Client: A lone tryptophan stands out at this site on a U-box domain-containing protein from Emiliania huxleyi.

The target sequence is MAVAKRPPSVEEEEPPADFVCPITTEVMSDPVMAADGQSYERMAIERWLATKSTSPLTGEELEFTRLFPNHTLRRVIRQWQETARS

The starting minibinder is SDEDRIVTVMAEMNQVFHKYGSIRKVKRALRKKLKKVKSKRLRRRIKKQAKRNLKLFRRKLAAQ

This is the structural model for those sequences.
Amino acid sequence: MAVAKRPPSVEEEEPPADFVCPITTEVMSDPVMAADGQSYERMAIERWLATKSTSPLTGEELEFTRLFPNHTLRRVIRQWQETARS
Amino acid sequence: SDEDRIVTVMAEMNQVFHKYGSIRKVKRALRKKLKKVKSKRLRRRIKKQAKRNLKLFRRKLAAQ
């Protein structure tokens, strides 16, 4: 079964824009919040911050590079995915 | 490294959209970046993700 390529939805349902990482353009599986107040896929923003200290959305310097897990967003994304499956 | 280049292009598209709110200007910036990409495989990957990113921008504009 070719299930691996359809984690967010089973049908033609578009994911809410707020569930999509701004720099991978895919639904987030491990959303983390950066100093610019936006959530990103952890792996993508960590790679960005390895060589840059700016917001990938605005280009402005971040006050800090520490990232915070967004547990609420992760939960809402997973609930959306499960509902789309059923 | 290819993943880094793709993310960088997406981030640059986001920054243009943030500043101007203009699909046309985002497409112009994307075209300039694509001219510097020599690999046909990487250009194809960038175009694929950029198309999704543009769709998100259009959705954001429509929600205003």

How do they meet?

Consultant: Every structure and outcome here is a computed prediction, untested by experiment. The binder's first helix lies across that tryptophan, target Trp48, along with Ile23, Arg47 and the loop from Pro56 to Gly59. Its third helix covers target Thr25 and reaches the acidic Glu14 and Glu26.

Client: What happens with binder substitutions Val26→Thr, Lys47→Arg and Asn53→Leu?

Consultant: This mutant scores far below the parent, meaning the best design so far. In the parent, third-helix Asn53 rests on target Thr25, while the other two make no lasting contact. The mutant cannot be placed reliably, so the cause is unclear.

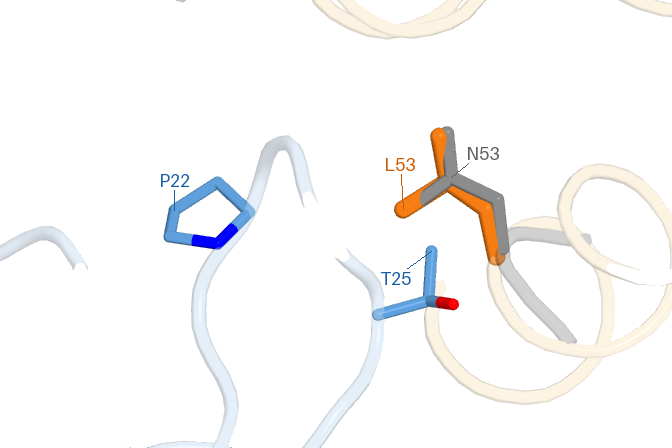
Asn53→Leu overlaid on the parent's pose near target Pro22 and Thr25, with the old side chain gray, the new orange and target residues blue. Only one of the repeated predictions is pictured each time, with dashes for its possible hydrogen bonds; some don't hold up in repeat predictions, and the text doesn't count them.

Client: And Asp4→Leu with Met10→Phe, in the first helix?

Consultant: The pair is predicted to impair binding severely, leaving no dependable pose. Leucine cannot keep Asp4's salt bridge to target Arg47, and a rigid ring may fit target Ile23 less well than flexible methionine.

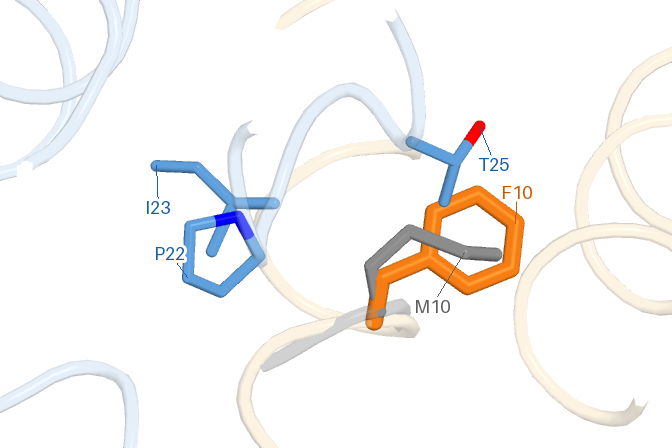
Met10→Phe overlaid on the parent's pose, by target Pro22, Ile23 and Thr25.

Client: What about Met10→Ile with Asn53→Leu?

Consultant: It comes out far ahead in the prediction and becomes the parent. The positions still touch target Ile23 and Thr25, respectively. Leucine may suit threonine's methyl group better than polar asparagine does, though neither substitution is isolated, and Leu53 was also in the first losing mutant.

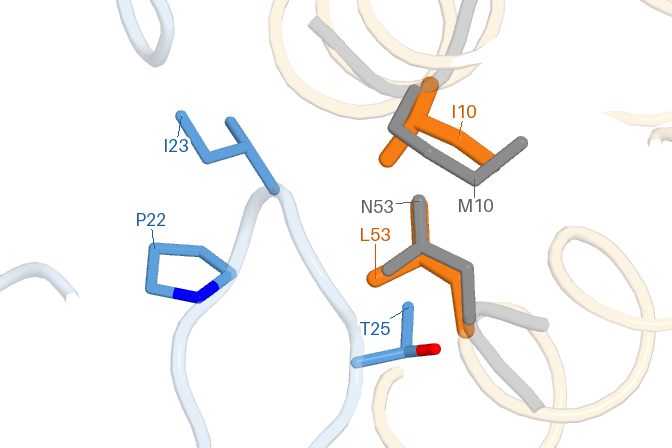
Met10→Ile and Asn53→Leu beside target Pro22, Ile23 and Thr25.

Client: How does Ile10→Val with Arg59→Lys fare?

Consultant: It scores far below the parent. Valine still meets target Ile23, perhaps less snugly. Third-helix Lys59 keeps the hydrogen bond to target Pro15's backbone and even adds a salt bridge to Glu14, but binder Gln49 loses its bond to target Ile23's backbone.

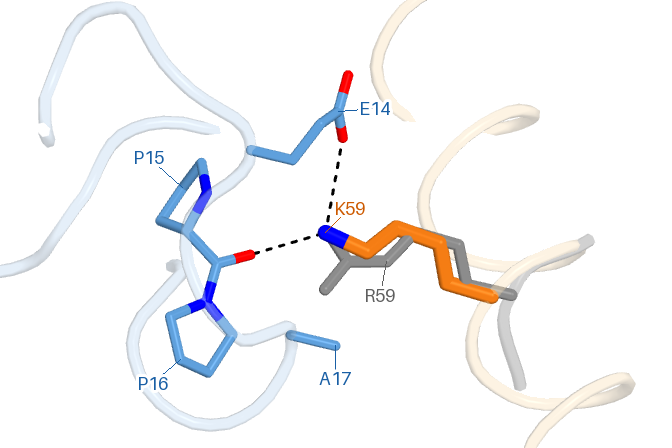
Arg59→Lys with target Glu14, Pro15, Pro16 and Ala17.

Client: And Asp4→Glu with Asn14→His?

Consultant: This mutant falls far behind in the prediction and sits differently. Asp4's salt bridge to target Arg47 gives way to contact with Phe68. Binder Asn14 bonds to target Pro22's backbone and touches Leu57, whereas histidine meets Asp36, Gly37 and Gln38. The original pair may help position the first helix.

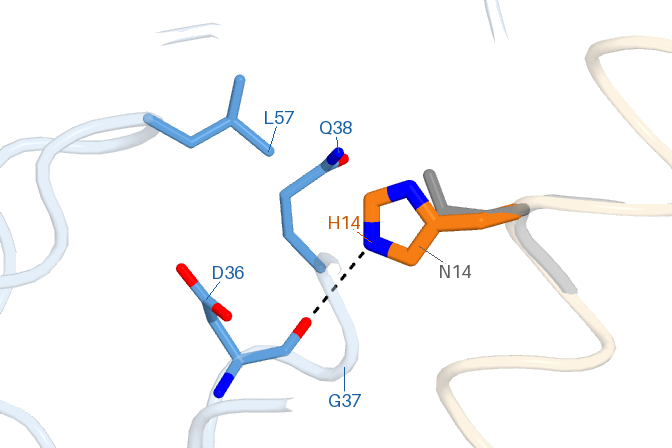
Asn14→His with target Asp36, Gly37, Gln38 and Leu57, the parent overlaid on the new pose.

Client: What do Arg52→His and Lys55→Arg do in the third helix?

Consultant: They are predicted to impair binding. Arg55 preserves the salt bridge to target Glu14, but His52 loses the one to Glu26 and only grazes Thr25. Histidine, shorter and mostly neutral, is the likelier cause.

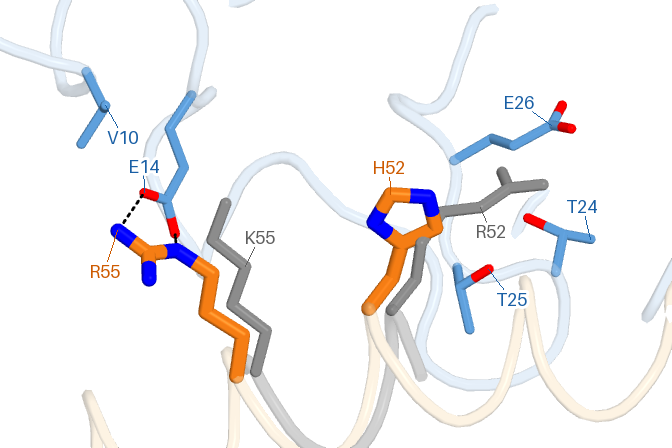
Arg52→His and Lys55→Arg near target Glu14, Thr25 and Glu26.

Client: What about Ile10→Met, Ala29→Phe and Lys33→Glu?

Consultant: This mutant scores above the parent and replaces it. The restored methionine still lies against target Ile23, and binder Glu3, Asp4 and Val7 gain packing against target Arg47. Positions 29 and 33, in the second helix, have no stable target contact before or after, so the credit cannot be assigned.

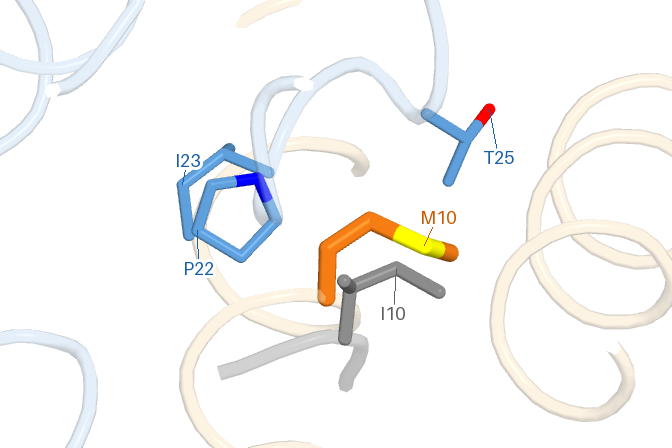
Ile10→Met beside target Pro22, Ile23 and Thr25.

Client: And His18→Arg, Gln49→Ile and Lys55→Arg?

Consultant: Together they come out far behind in the prediction, with no trustworthy placement. In the parent, first-helix His18 touches target Thr58, and third-helix Gln49 hydrogen-bonds to the backbone of target Ile23 and Thr24. Isoleucine's side chain cannot make those bonds, which may contribute.

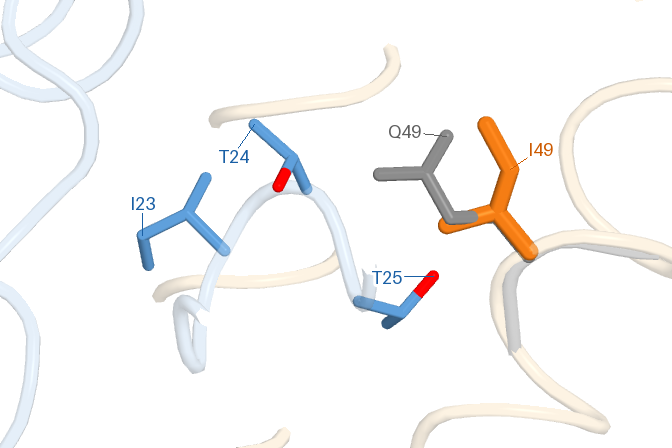
Gln49→Ile overlaid on the parent's pose, by target Ile23, Thr24 and Thr25.

Client: How about Val7→Ile, Leu42→Ala and Lys55→Arg?

Consultant: The mutant scores about level with the parent, which stays. First-helix Ile7 keeps target Arg47 and Trp48 but loses Ile23, position 42 has no lasting contact, and Arg55 still pairs with target Glu14. Either positive residue appears acceptable there.

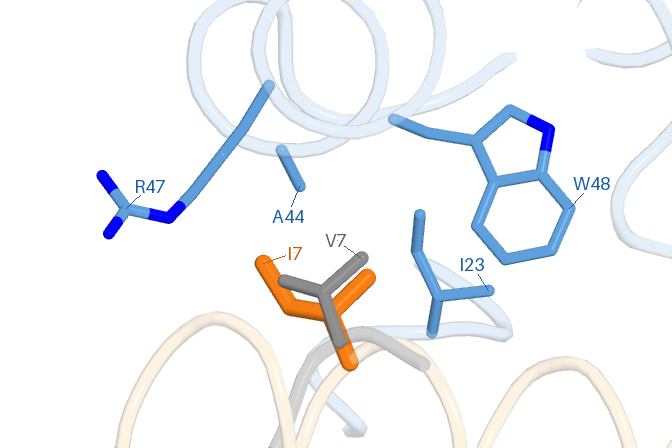
Val7→Ile among target Ile23, Ala44, Arg47 and Trp48.

Client: What follows from Ser1→Phe, Glu3→Asp and Asn14→Gln?

Consultant: They are predicted to impair binding greatly. At the binder's tip, Phe1 loses serine's faint contact with target Arg47, and the shorter Asp3 only brushes that arginine. Gln14 keeps asparagine's contacts, yet binder Val7 loses target Arg47 and Trp48, suggesting a less well seated helix.

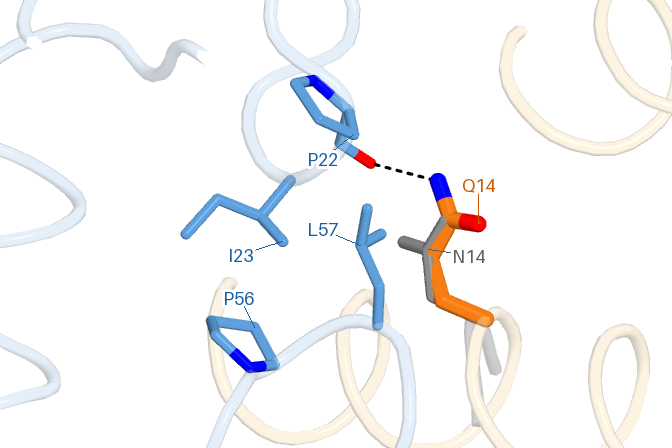
Asn14→Gln with target Pro22, Ile23, Pro56 and Leu57.

Client: And Met10→Thr with Arg59→Met?

Consultant: That pair scores below the parent. Threonine still touches target Ile23, but the first helix's packing on Arg47 goes. Met59 retains target Ala17 while losing arginine's salt bridge to Glu14 and hydrogen bond to Pro15. Either loss could matter.

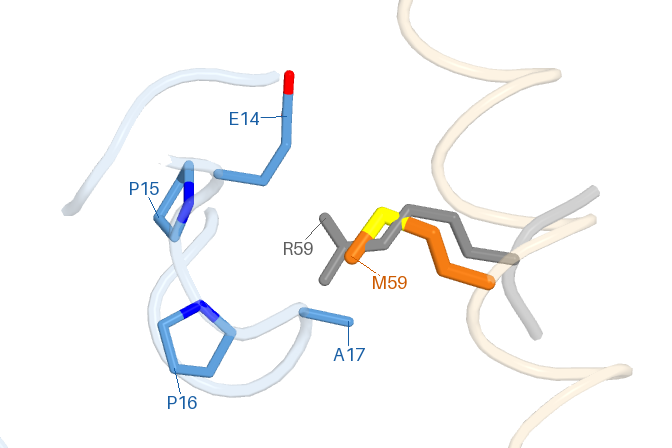
Arg59→Met beside target Glu14, Pro15, Pro16 and Ala17.

Client: What about Arg52→His with Leu53→Tyr?

Consultant: The prediction puts it far behind, with its pose uncertain. Both parent residues lie against target Thr25. Histidine probably gives up the Glu26 salt bridge again, and tyrosine may be too bulky for leucine's place.

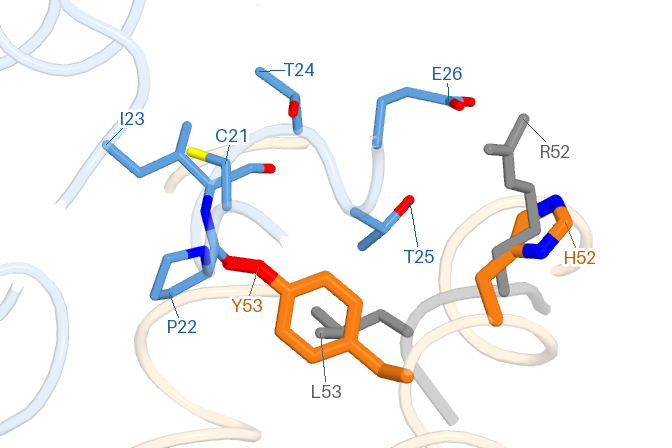
Leu53→Tyr and Arg52→His along target Cys21 through Glu26.

Client: How do Thr8→Met, His18→Ser and Gln49→Thr fare?

Consultant: They score far below the parent, and no reliable complex emerges. First-helix Thr8 only skims target Trp48 and Lys52 in the parent. Serine may be too short to reach target Thr58, and threonine too short for Gln49's backbone partners.

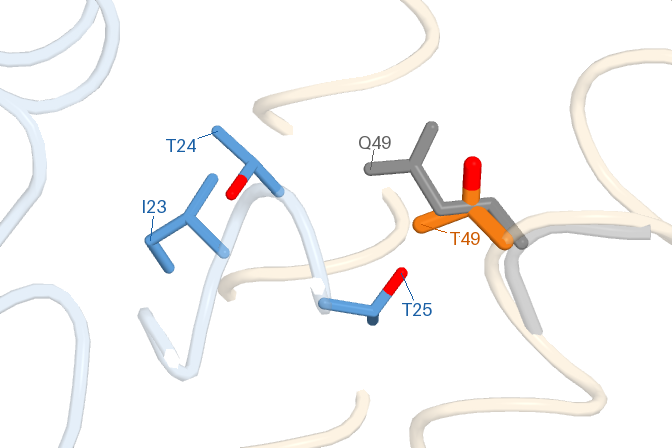
Gln49→Thr overlaid on the parent's pose, near target Ile23, Thr24 and Thr25.

Client: And Ala11→Leu with Arg59→Gln?

Consultant: These are predicted to impair binding sharply, leaving the placement unresolved. First-helix Ala11 nestles against target Trp48 and Pro56, where leucine may not fit. Glutamine also lacks the charge Arg59 offers target Glu14.

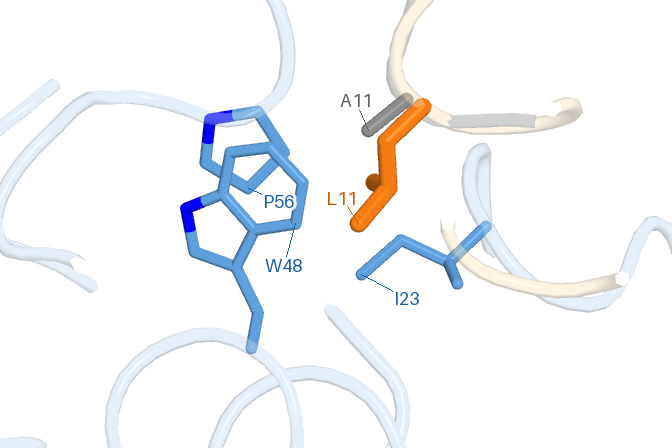
Ala11→Leu with target Ile23, Trp48 and Pro56.

Client: What about Ala11→Ser, Gln49→Met and Lys55→Asp?

Consultant: This mutant comes out far behind in the prediction, without a credible pose. Serine brings a hydroxyl to a nonpolar contact, methionine lacks Gln49's hydrogen-bonding amide, and aspartate could repel target Glu14. Any of them might be responsible.

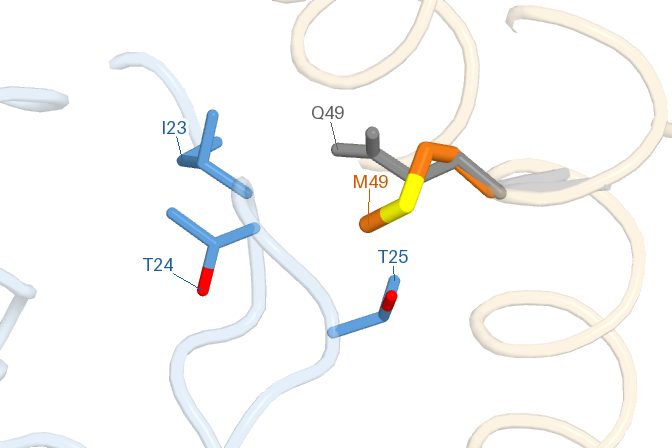
Gln49→Met overlaid on the parent's pose, beside target Ile23, Thr24 and Thr25.

Client: And Gln15→Tyr with Arg52→Asn?

Consultant: It scores far below the parent and cannot be positioned with confidence. First-helix Gln15 bonds to target Pro56's backbone and lies along the loop through Gly59, a fit tyrosine may disrupt. Asparagine cannot replace Arg52's salt bridge to target Glu26.

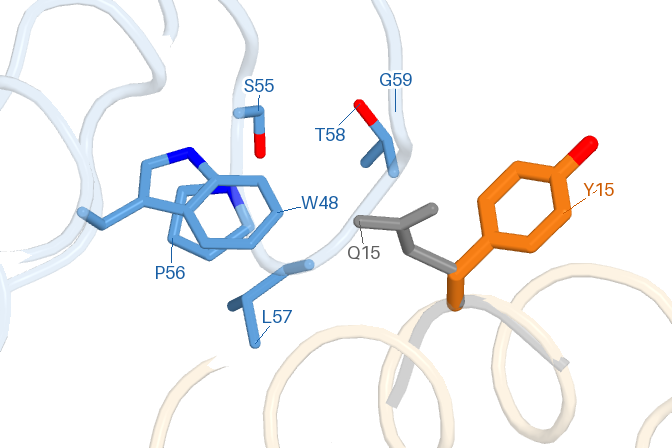
Gln15→Tyr near target Trp48 and Ser55 through Gly59.

Client: Which design is best overall?

Consultant: The one carrying Ala29→Phe, Lys33→Glu and Asn53→Leu, with methionine back at position 10. It scores far above the start, and its predicted interface is confident.

Its sequence is SDEDRIVTVMAEMNQVFHKYGSIRKVKRFLRKELKKVKSKRLRRRIKKQAKRLLKLFRRKLAAQ

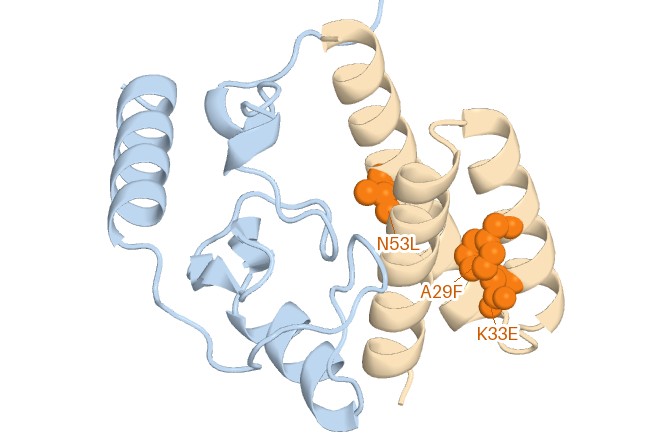
The whole final complex, with the target pale blue, the binder pale orange and side chains that differ from the start as orange spheres.

Client: So what does this target want from a binder?

Consultant: Since the substitutions come in groups, each preference is an inference. In the first helix, the predictions favor valine or isoleucine at 7 and a small alanine at 11 against target Trp48, with methionine or isoleucine at 10 on target Ile23. Around them, binder Glu3 and Asp4 meet target Arg47, and binder His18 meets target Thr58. The amides of binder Asn14, Gln15 and Gln49 bond to the target's backbone.

In the third helix, they favor leucine at 53 on target Thr25, Leu56 on target Ala17, and long, positive side chains at 52, 55 and 59 facing target Glu26 and Glu14. They argue against mutants that put aromatic rings at 10, 15 or 53, enlarge Ala11, replace those amides or remove the salt-bridging charges.